# Single substitutions in a minibinder against a YafQ family toxin

The target was a bacterial YafQ family toxin from a type II toxin-antitoxin system, modelled with this sequence: MLNLNWSSKYKKDFKNCIKRNYDLSLIETVINTLRIPEPLPAKYYNHLLQGDYKGCQECHIAPDWLLIYQVFDNELYLIRTGTHSDLFE

The starting design was a minibinder of 85 residues: QSLEYRVSEAFLLLWIFQRDDEHPGEDFDNEEDYLKVVKRLYRVLLFLRRKYPDDPEVRKILRETLKFRKKSKKFRRVLRKVIAE

Backbone model:
Amino acid sequence: MLNLNWSSKYKKDFKNCIKRNYDLSLIETVINTLRIPEPLPAKYYNHLLQGDYKGCQECHIAPDWLLIYQVFDNELYLIRTGTHSDLFE
Amino acid sequence: QSLEYRVSEAFLLLWIFQRDDEHPGEDFDNEEDYLKVVKRLYRVLLFLRRKYPDDPEVRKILRETLKFRKKSKKFRRVLRKVIAE
Repeated sequence: MLNLNWSSKYKKDFKNCIKRNYDLSLIETVINTLRIPEPLPAKYYNHLLQGDYKGCQECHIAPDWLLIYQVFDNELYLIRTGTHSDLFE
Repeated sequence: QSLEYRVSEAFLLLWIFQRDDEHPGEDFDNEEDYLKVVKRLYRVLLFLRRKYPDDPEVRKILRETLKFRKKSKKFRRVLRKVIAE
């Protein structure tokens, strides 16, 4: 399984998820699925990002709840999480 | 595997509180939000202590959290409220 790491911005984003009373079991499930180096199930709609997030991928934890991540050197880097507005506006 | 993820979450949450102590007011808008995050850390630590008391990383996060509790008056005050509930 991949080792976990996170960005400084992810730390603040995760705090915001707690404040918003998001169901944290959903992000736990997605992250544990991503730590298995196998294709992510289609229901998570993962895809490569461009621009400011070049080299990162995005997947969907729930409606309007995104995870931006990167896999590199057996690490899963959690870059950002939150709404589309949080991450792109 | 819930052990490794939950340990990672606990370290993440402790880091957030350590940063808040160094830079008061930057990460939390009010005490209600701070209390919500303290409650989450407390619940994760109770789970880890109950299920994996001998795991080296669990022992480490518990020790580091205790050390921070001794250092931070704000964290200690709010944690007492959470424990009392």

The site spanned a strand carrying target Leu4 and Trp6 and helical segments carrying Phe14, Ile18, Leu24 and Ile31. Charged target residues accompanied these hydrophobic ones, including Lys11, Lys12, Lys15, Lys19, Glu28 and Arg35. The binder met this surface with its first two helices and the loop between them.

All structures and effects on binding described here were computed, and none was measured. Each round made one substitution in the baseline, the highest-ranked design up to that point.

## Round 1: Q1N

Q1N left predicted binding about the same. At the binder's N terminus, Gln1 had only grazed target Met1, Asn32 and Arg35, and the shorter asparagine stayed in marginal contact with Asn32 and Arg35. Binder Ile16 lost its contact with target Lys15 at no evident cost. The starting design remained the baseline.

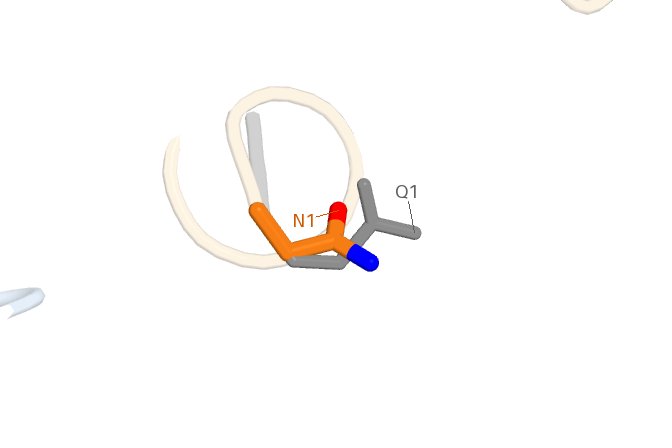
Q1N is shown with the old side chain in gray and the new one in orange, with no target residue (blue in the close-ups) near enough to be drawn. In every panel, a dashed line is a polar contact in that particular model; the text follows the consensus of the predictions, so the two can differ.

## Round 2: R40L

R40L, in the second helix, produced a large predicted loss. Binder Arg40 had rested against target Ile18 and Leu24, whereas the leucine variant could not be placed reliably on the target. Although those neighbors are nonpolar, hydrophobicity alone was apparently insufficient here. The substitution was discarded.

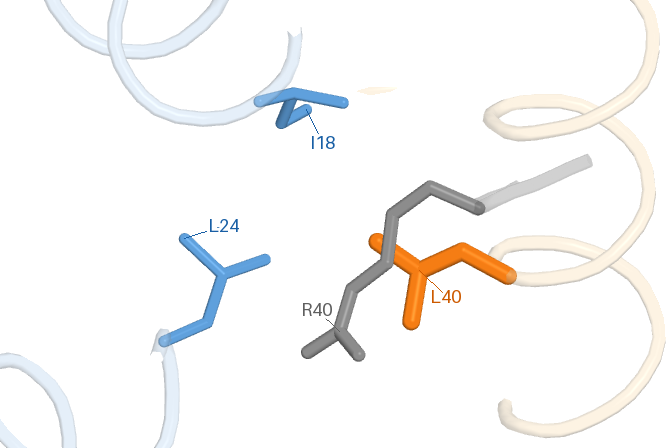
R40L is shown with target Ile18 and Leu24.

## Round 3: L12G

L12G ranked far lower than the baseline and was dropped. From the first helix, binder Leu12 had contacted target Trp6, Tyr10, Lys11 and Phe14. With glycine, no dependable binding mode emerged. Removing the side chain probably left this largely aromatic patch without adequate cover in this design.

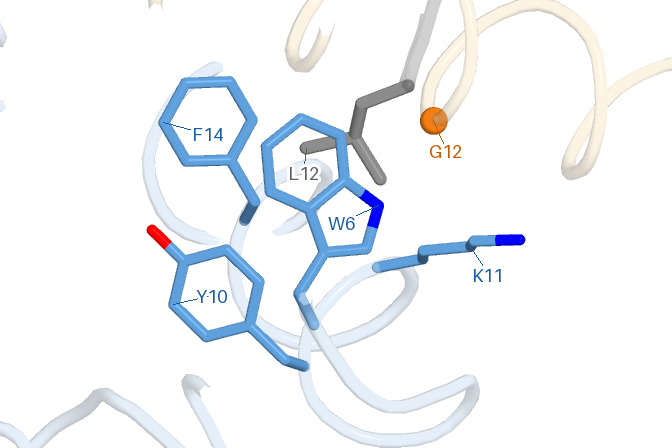
L12G is shown with target Trp6, Tyr10, Lys11 and Phe14.

## Round 4: Y5F

Predicted affinity fell sharply with Y5F, which was not kept. Tyr5, in the binder's first helix, had lain against target Leu4, Glu28 and Ile31. Phenylalanine lacks only the hydroxyl, so a polar role for that group seemed plausible. However, no hydrogen bond had been identified for it, and the variant's placement was too uncertain to reveal the cause.

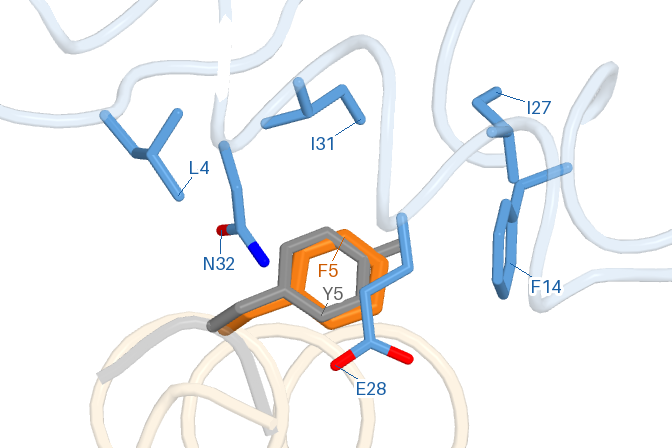
Y5F is shown with target Leu4, Phe14, Ile27, Glu28, Ile31 and Asn32.

## Round 5: I16V

I16V, in the first helix, was predicted to boost binding and entered the baseline. Binder Ile16 had contacted target Lys15, while the smaller valine reached both Lys15 and Ile18.

Elsewhere, binder Glu4 settled against target Leu4 and hydrogen-bonded to its backbone, and binder Trp15 met target Lys15. Binder Glu9 lost contact with target Phe14, and binder Asp27 and Phe28 released Lys15. These scattered changes suggested that trimming the side chain let the helix seat differently.

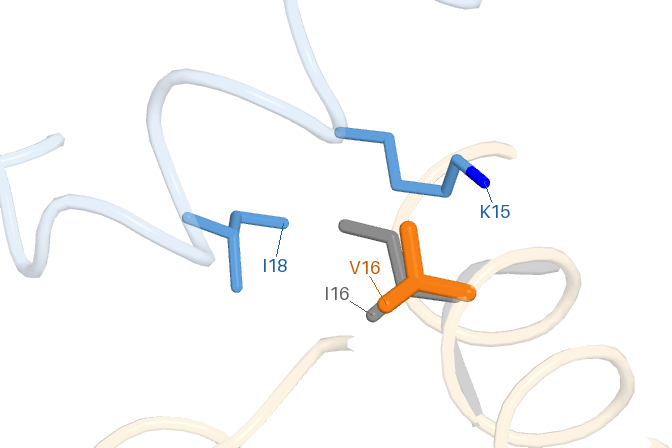
I16V is shown with target Lys15 and Ile18, with the old binder laid onto the new pose.

## Round 6: L12G

On the Val16 baseline, L12G was far inferior by the score. Binder Leu12 had been covering target Trp6, Lys11 and Phe14, and without it the model gave no trustworthy complex. The adjustments that accompanied Val16 evidently did not compensate for the missing side chain, and leucine was retained.

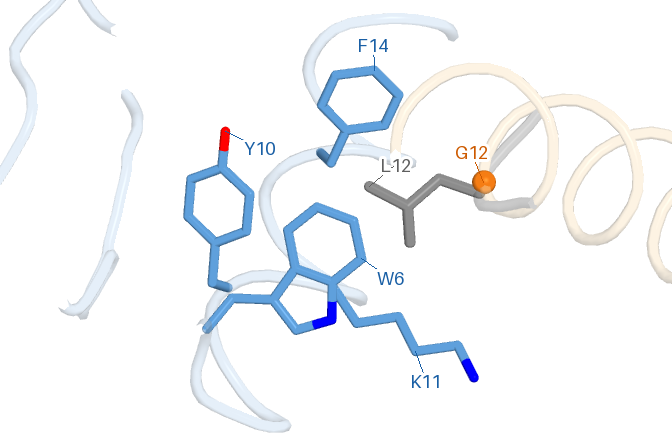
L12G is shown on the earlier design's pose with target Trp6, Tyr10, Lys11 and Phe14.

## Round 7: E26F

E26F was predicted to diminish binding greatly and was rejected. Glu26, in the binder's connecting loop, had only brushed target Lys19, yet the phenylalanine variant had no well-defined position on the target. So slight a contact did not explain a loss of this size.

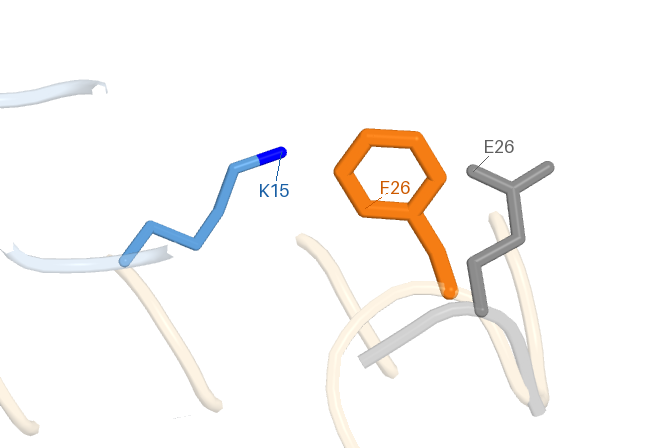
E26F is shown on the earlier design's pose with target Lys15.

## Round 8: E26W

A large predicted loss followed E26W. Tryptophan replaced the glutamate near target Lys19, and the bound arrangement again became uncertain. Both aromatic substitutions removed a negative charge near a lysine-rich surface and added bulk to a loop, either of which might have been responsible. Binder Glu26 stayed.

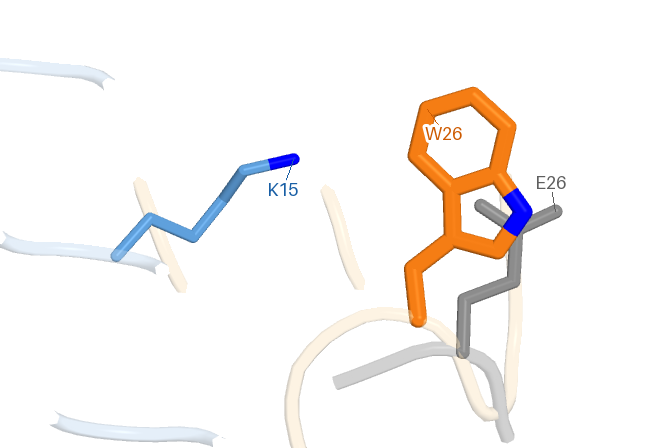
E26W is shown on the earlier design's pose with target Lys15.

## Round 9: R40D

The R40D variant ranked far lower and was set aside. In the baseline, binder Arg40 lay against target Leu24 and formed a salt bridge with target Glu28. Aspartate yielded no reliable complex. Its short side chain would probably cover Leu24 poorly, and its negative charge could repel Glu28.

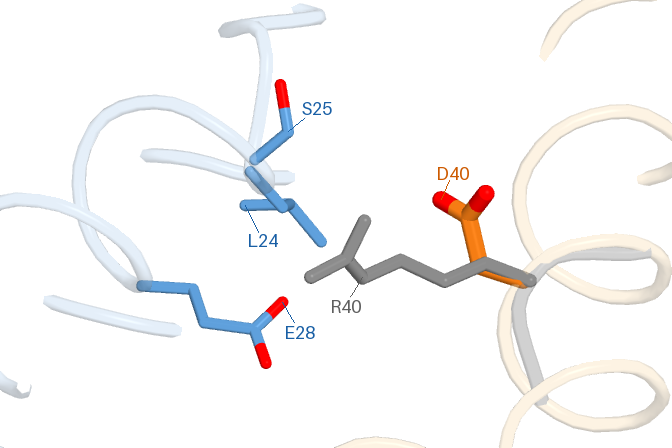
R40D is shown on the earlier design's pose with target Leu24, Ser25 and Glu28.

## Round 10: Y5T

With Y5T, predicted affinity fell steeply. The contacts of binder Tyr5 with target Leu4, Glu28 and Ile31 gave way to an unresolved binding mode. Threonine has a hydroxyl, but it lacks the reach and broad surface of the ring and is less suited to a helix. Tyrosine was kept.

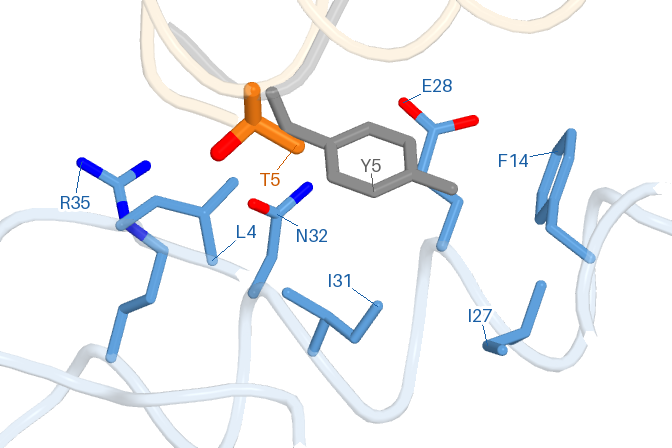
Y5T is shown on the earlier design's pose with nearby target residues, including Leu4, Glu28, Ile31 and Arg35.

## Round 11: R40G

R40G gave a large predicted loss and was not carried forward. Glycine removed the side chain that had engaged target Leu24 and Glu28, and the variant could not be docked with confidence. Added flexibility in the binder's second helix may have compounded the loss of contact.

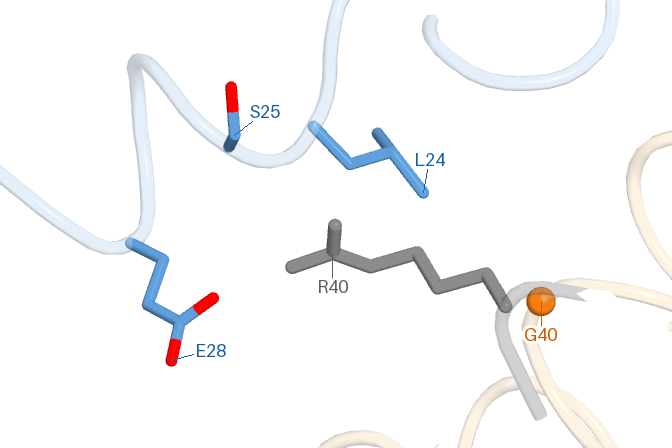
R40G is shown with target Leu24, Ser25 and Glu28.

## Round 12: Y5F

Y5F, now combined with Val16, ranked far lower than the baseline and was discarded. Binder Tyr5 had still been in contact with target Leu4, Glu28 and Ile31, and phenylalanine again left the complex poorly defined. Together with the threonine result, this suggested that the position needed both the ring and its hydroxyl.

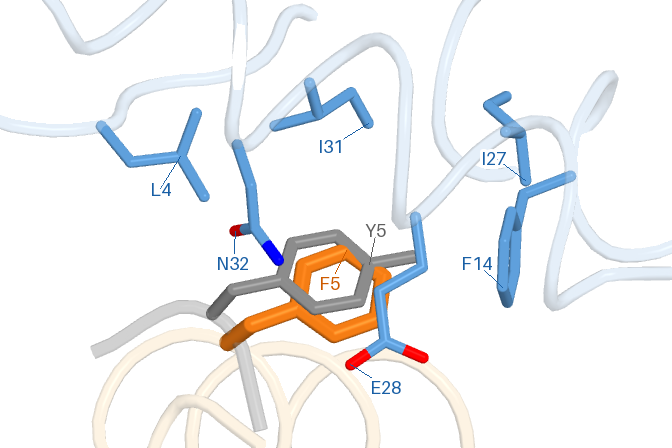
Y5F is shown among target Leu4, Phe14, Ile27, Glu28, Ile31 and Asn32.

## Round 13: R40P

By the score, R40P was far inferior, and the baseline stood. The variant gave up the arginine that contacted target Leu24 and Glu28, and no credible bound structure resulted. Proline lacks a backbone amide hydrogen, so it may also have distorted the binder's second helix.

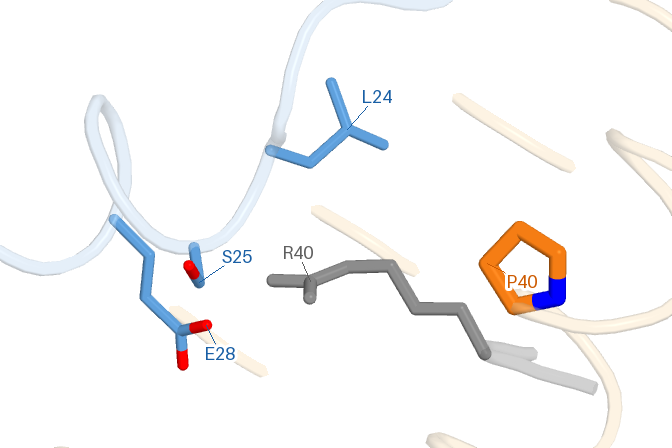
R40P is shown with target Leu24, Ser25 and Glu28.

## Round 14: R40Y

Predicted affinity rose with R40Y, and the variant became the baseline. Binder Tyr40 gave up the salt bridge to target Glu28 but kept the contact with Leu24 and extended across Phe14 and Ile18. A broad ring seemed able to span this hydrophobic patch in a way that leucine, aspartate, glycine and proline could not.

In the first helix, binder Glu9, Leu12 and Trp15 gained contacts with target Phe14, Tyr10 and Ser8, respectively. Binder Glu4 lost its interactions with target Leu4 and its close packing against Arg35.

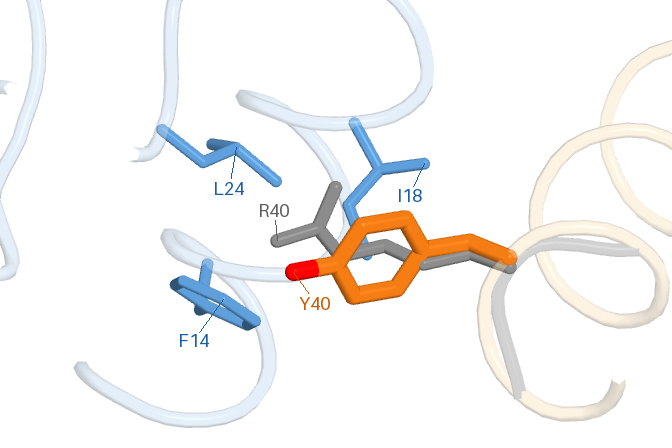
R40Y is shown with target Phe14, Ile18 and Leu24, with the old binder laid onto the new pose.

## Round 15: Q1V

Q1V made no appreciable difference to the ranking and was not adopted. A glancing contact between binder Gln1 and target Asn32 was exchanged for an equally faint one between valine and target Glu28. With polar and nonpolar replacements both neutral, the terminal side chain appeared to contribute little.

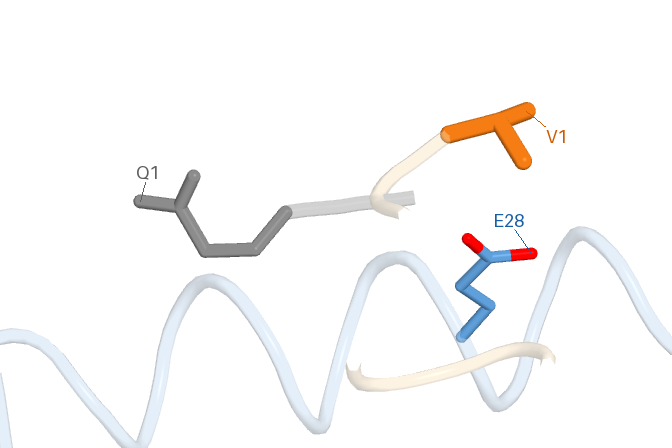
Q1V is shown with target Glu28, with the old binder laid onto the new pose.

## Round 16: V16E

V16E was predicted to diminish binding severely, so valine stayed. Glutamate preserved the contacts with target Lys11 and Lys15 and even added a salt bridge to Lys15. However, binder Leu12 lost target Phe14, and binder Trp15 lost target Ser8 and Lys11. The new ion pair apparently could not repay the disturbed packing, or perhaps the cost of partly burying a charge.

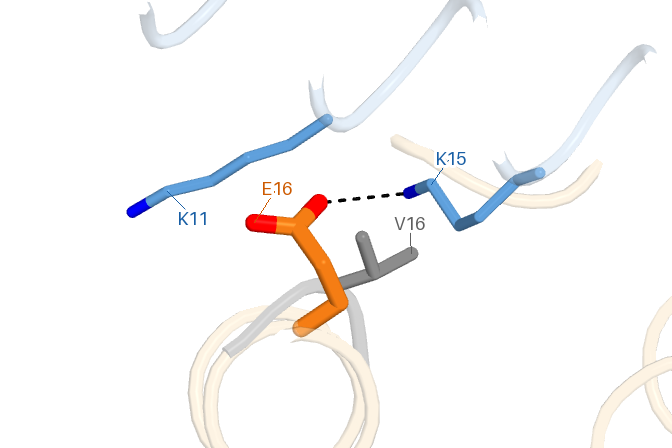
V16E is shown with target Lys11 and Lys15.

## Round 17: L12G

On the baseline carrying Val16 and Tyr40, L12G produced a large predicted gain and was adopted. Binder Leu12 had contacted target Trp6, Tyr10, Lys11 and Phe14, while glycine only skimmed Trp6 and Lys11. Its neighbors did more: binder Ser8 formed a hydrogen bond to target Trp6, binder Glu9 came against the same residue, and binder Leu13 reached target Lys15. A contact between binder Arg19 and target Lys12 was lost.

Removing the side chain may have let the first helix approach more closely. This baseline differed from that of round 6 only by R40Y, so the reversal depended on that substitution. One interpretation is that Tyr40, by covering target Phe14, made the leucine dispensable.

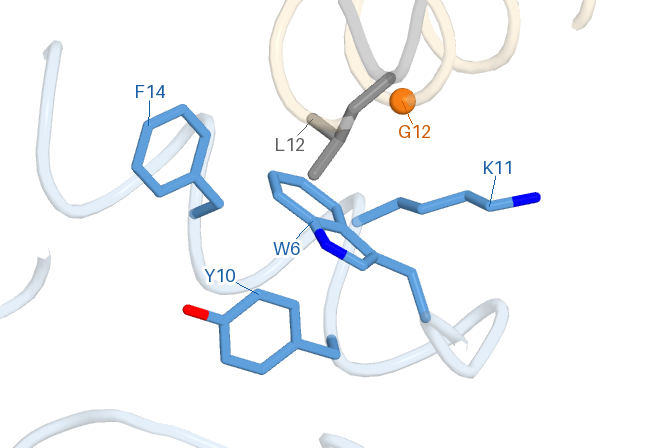
L12G is shown beside target Trp6, Tyr10, Lys11 and Phe14.

## Round 18: F28Y

F28Y ranked about level with the baseline and was not retained. In the binder's loop, Phe28 had leaned on target Lys15, whereas tyrosine made no consistent target contact. Binder Asp20 gained a salt bridge to that lysine, but binder Ser8 lost its hydrogen bond to target Trp6, and binder Asp27 lost its packing against target Lys12. These changes may have roughly cancelled.

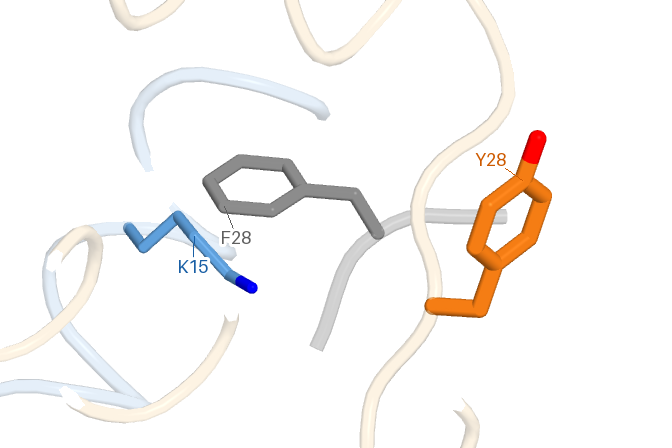
F28Y is shown with target Lys15.

## Final design

The best design overall came from round 17 and combined I16V, R40Y and L12G: QSLEYRVSEAFGLLWVFQRDDEHPGEDFDNEEDYLKVVKYLYRVLLFLRRKYPDDPEVRKILRETLKFRKKSKKFRRVLRKVIAE

It ranked far higher than the starting design, and its interface was predicted with confidence.

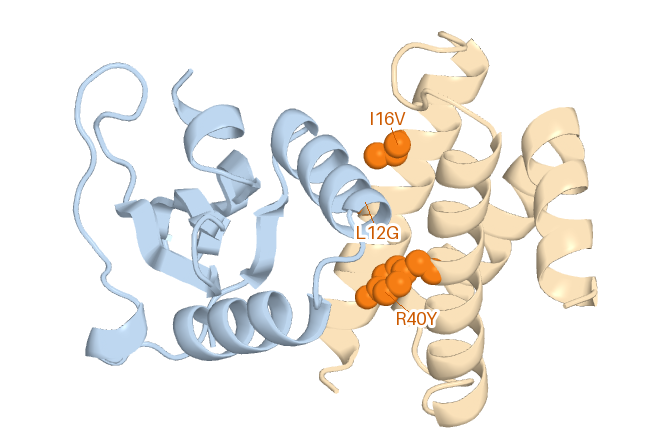
The final complex is shown with the target in pale blue, the binder in pale orange and the substitutions L12G, I16V and R40Y as orange spheres.

## What the predictions favored

The predictions favored broad nonpolar coverage of target Phe14, Ile18 and Leu24. Tyrosine was the best residue tried at binder position 40, and binder Leu13 and Val37 shared the patch with it. Arginine was workable at position 40, whereas leucine, aspartate, glycine and proline each brought a large predicted loss. Binder position 5 also favored tyrosine, set against target Glu28 and Ile31, and neither phenylalanine nor threonine could replace it.

Along the first helix, small side chains were favored where they appeared to help their neighbors engage. Valine ranked above isoleucine at position 16, and glutamate ranked far below valine despite the adjacent target lysines. Glycine at position 12 was favored only alongside Tyr40, where binder Ser8 and Glu9 engaged target Trp6. With Arg40 present, leucine was strongly preferred.

Polar contacts completed the modelled interface. Binder Glu4, Arg6 and Asp27 formed salt bridges with target Arg35, Glu28 and Lys12, respectively, and binder Asp27 and Lys36 hydrogen-bonded to the target backbone. Binder Trp15 lay along target Ser8, Lys11 and Lys12. These binder positions were not varied, so their individual importance was untested.

Position 1 tolerated both replacements tried, and position 28 tolerated tyrosine. The changes to avoid, according to the predictions, were aromatic residues in place of Glu26, loss of either the ring or the hydroxyl of Tyr5, glutamate at position 16, short side chains at position 40, and glycine at position 12 without Tyr40.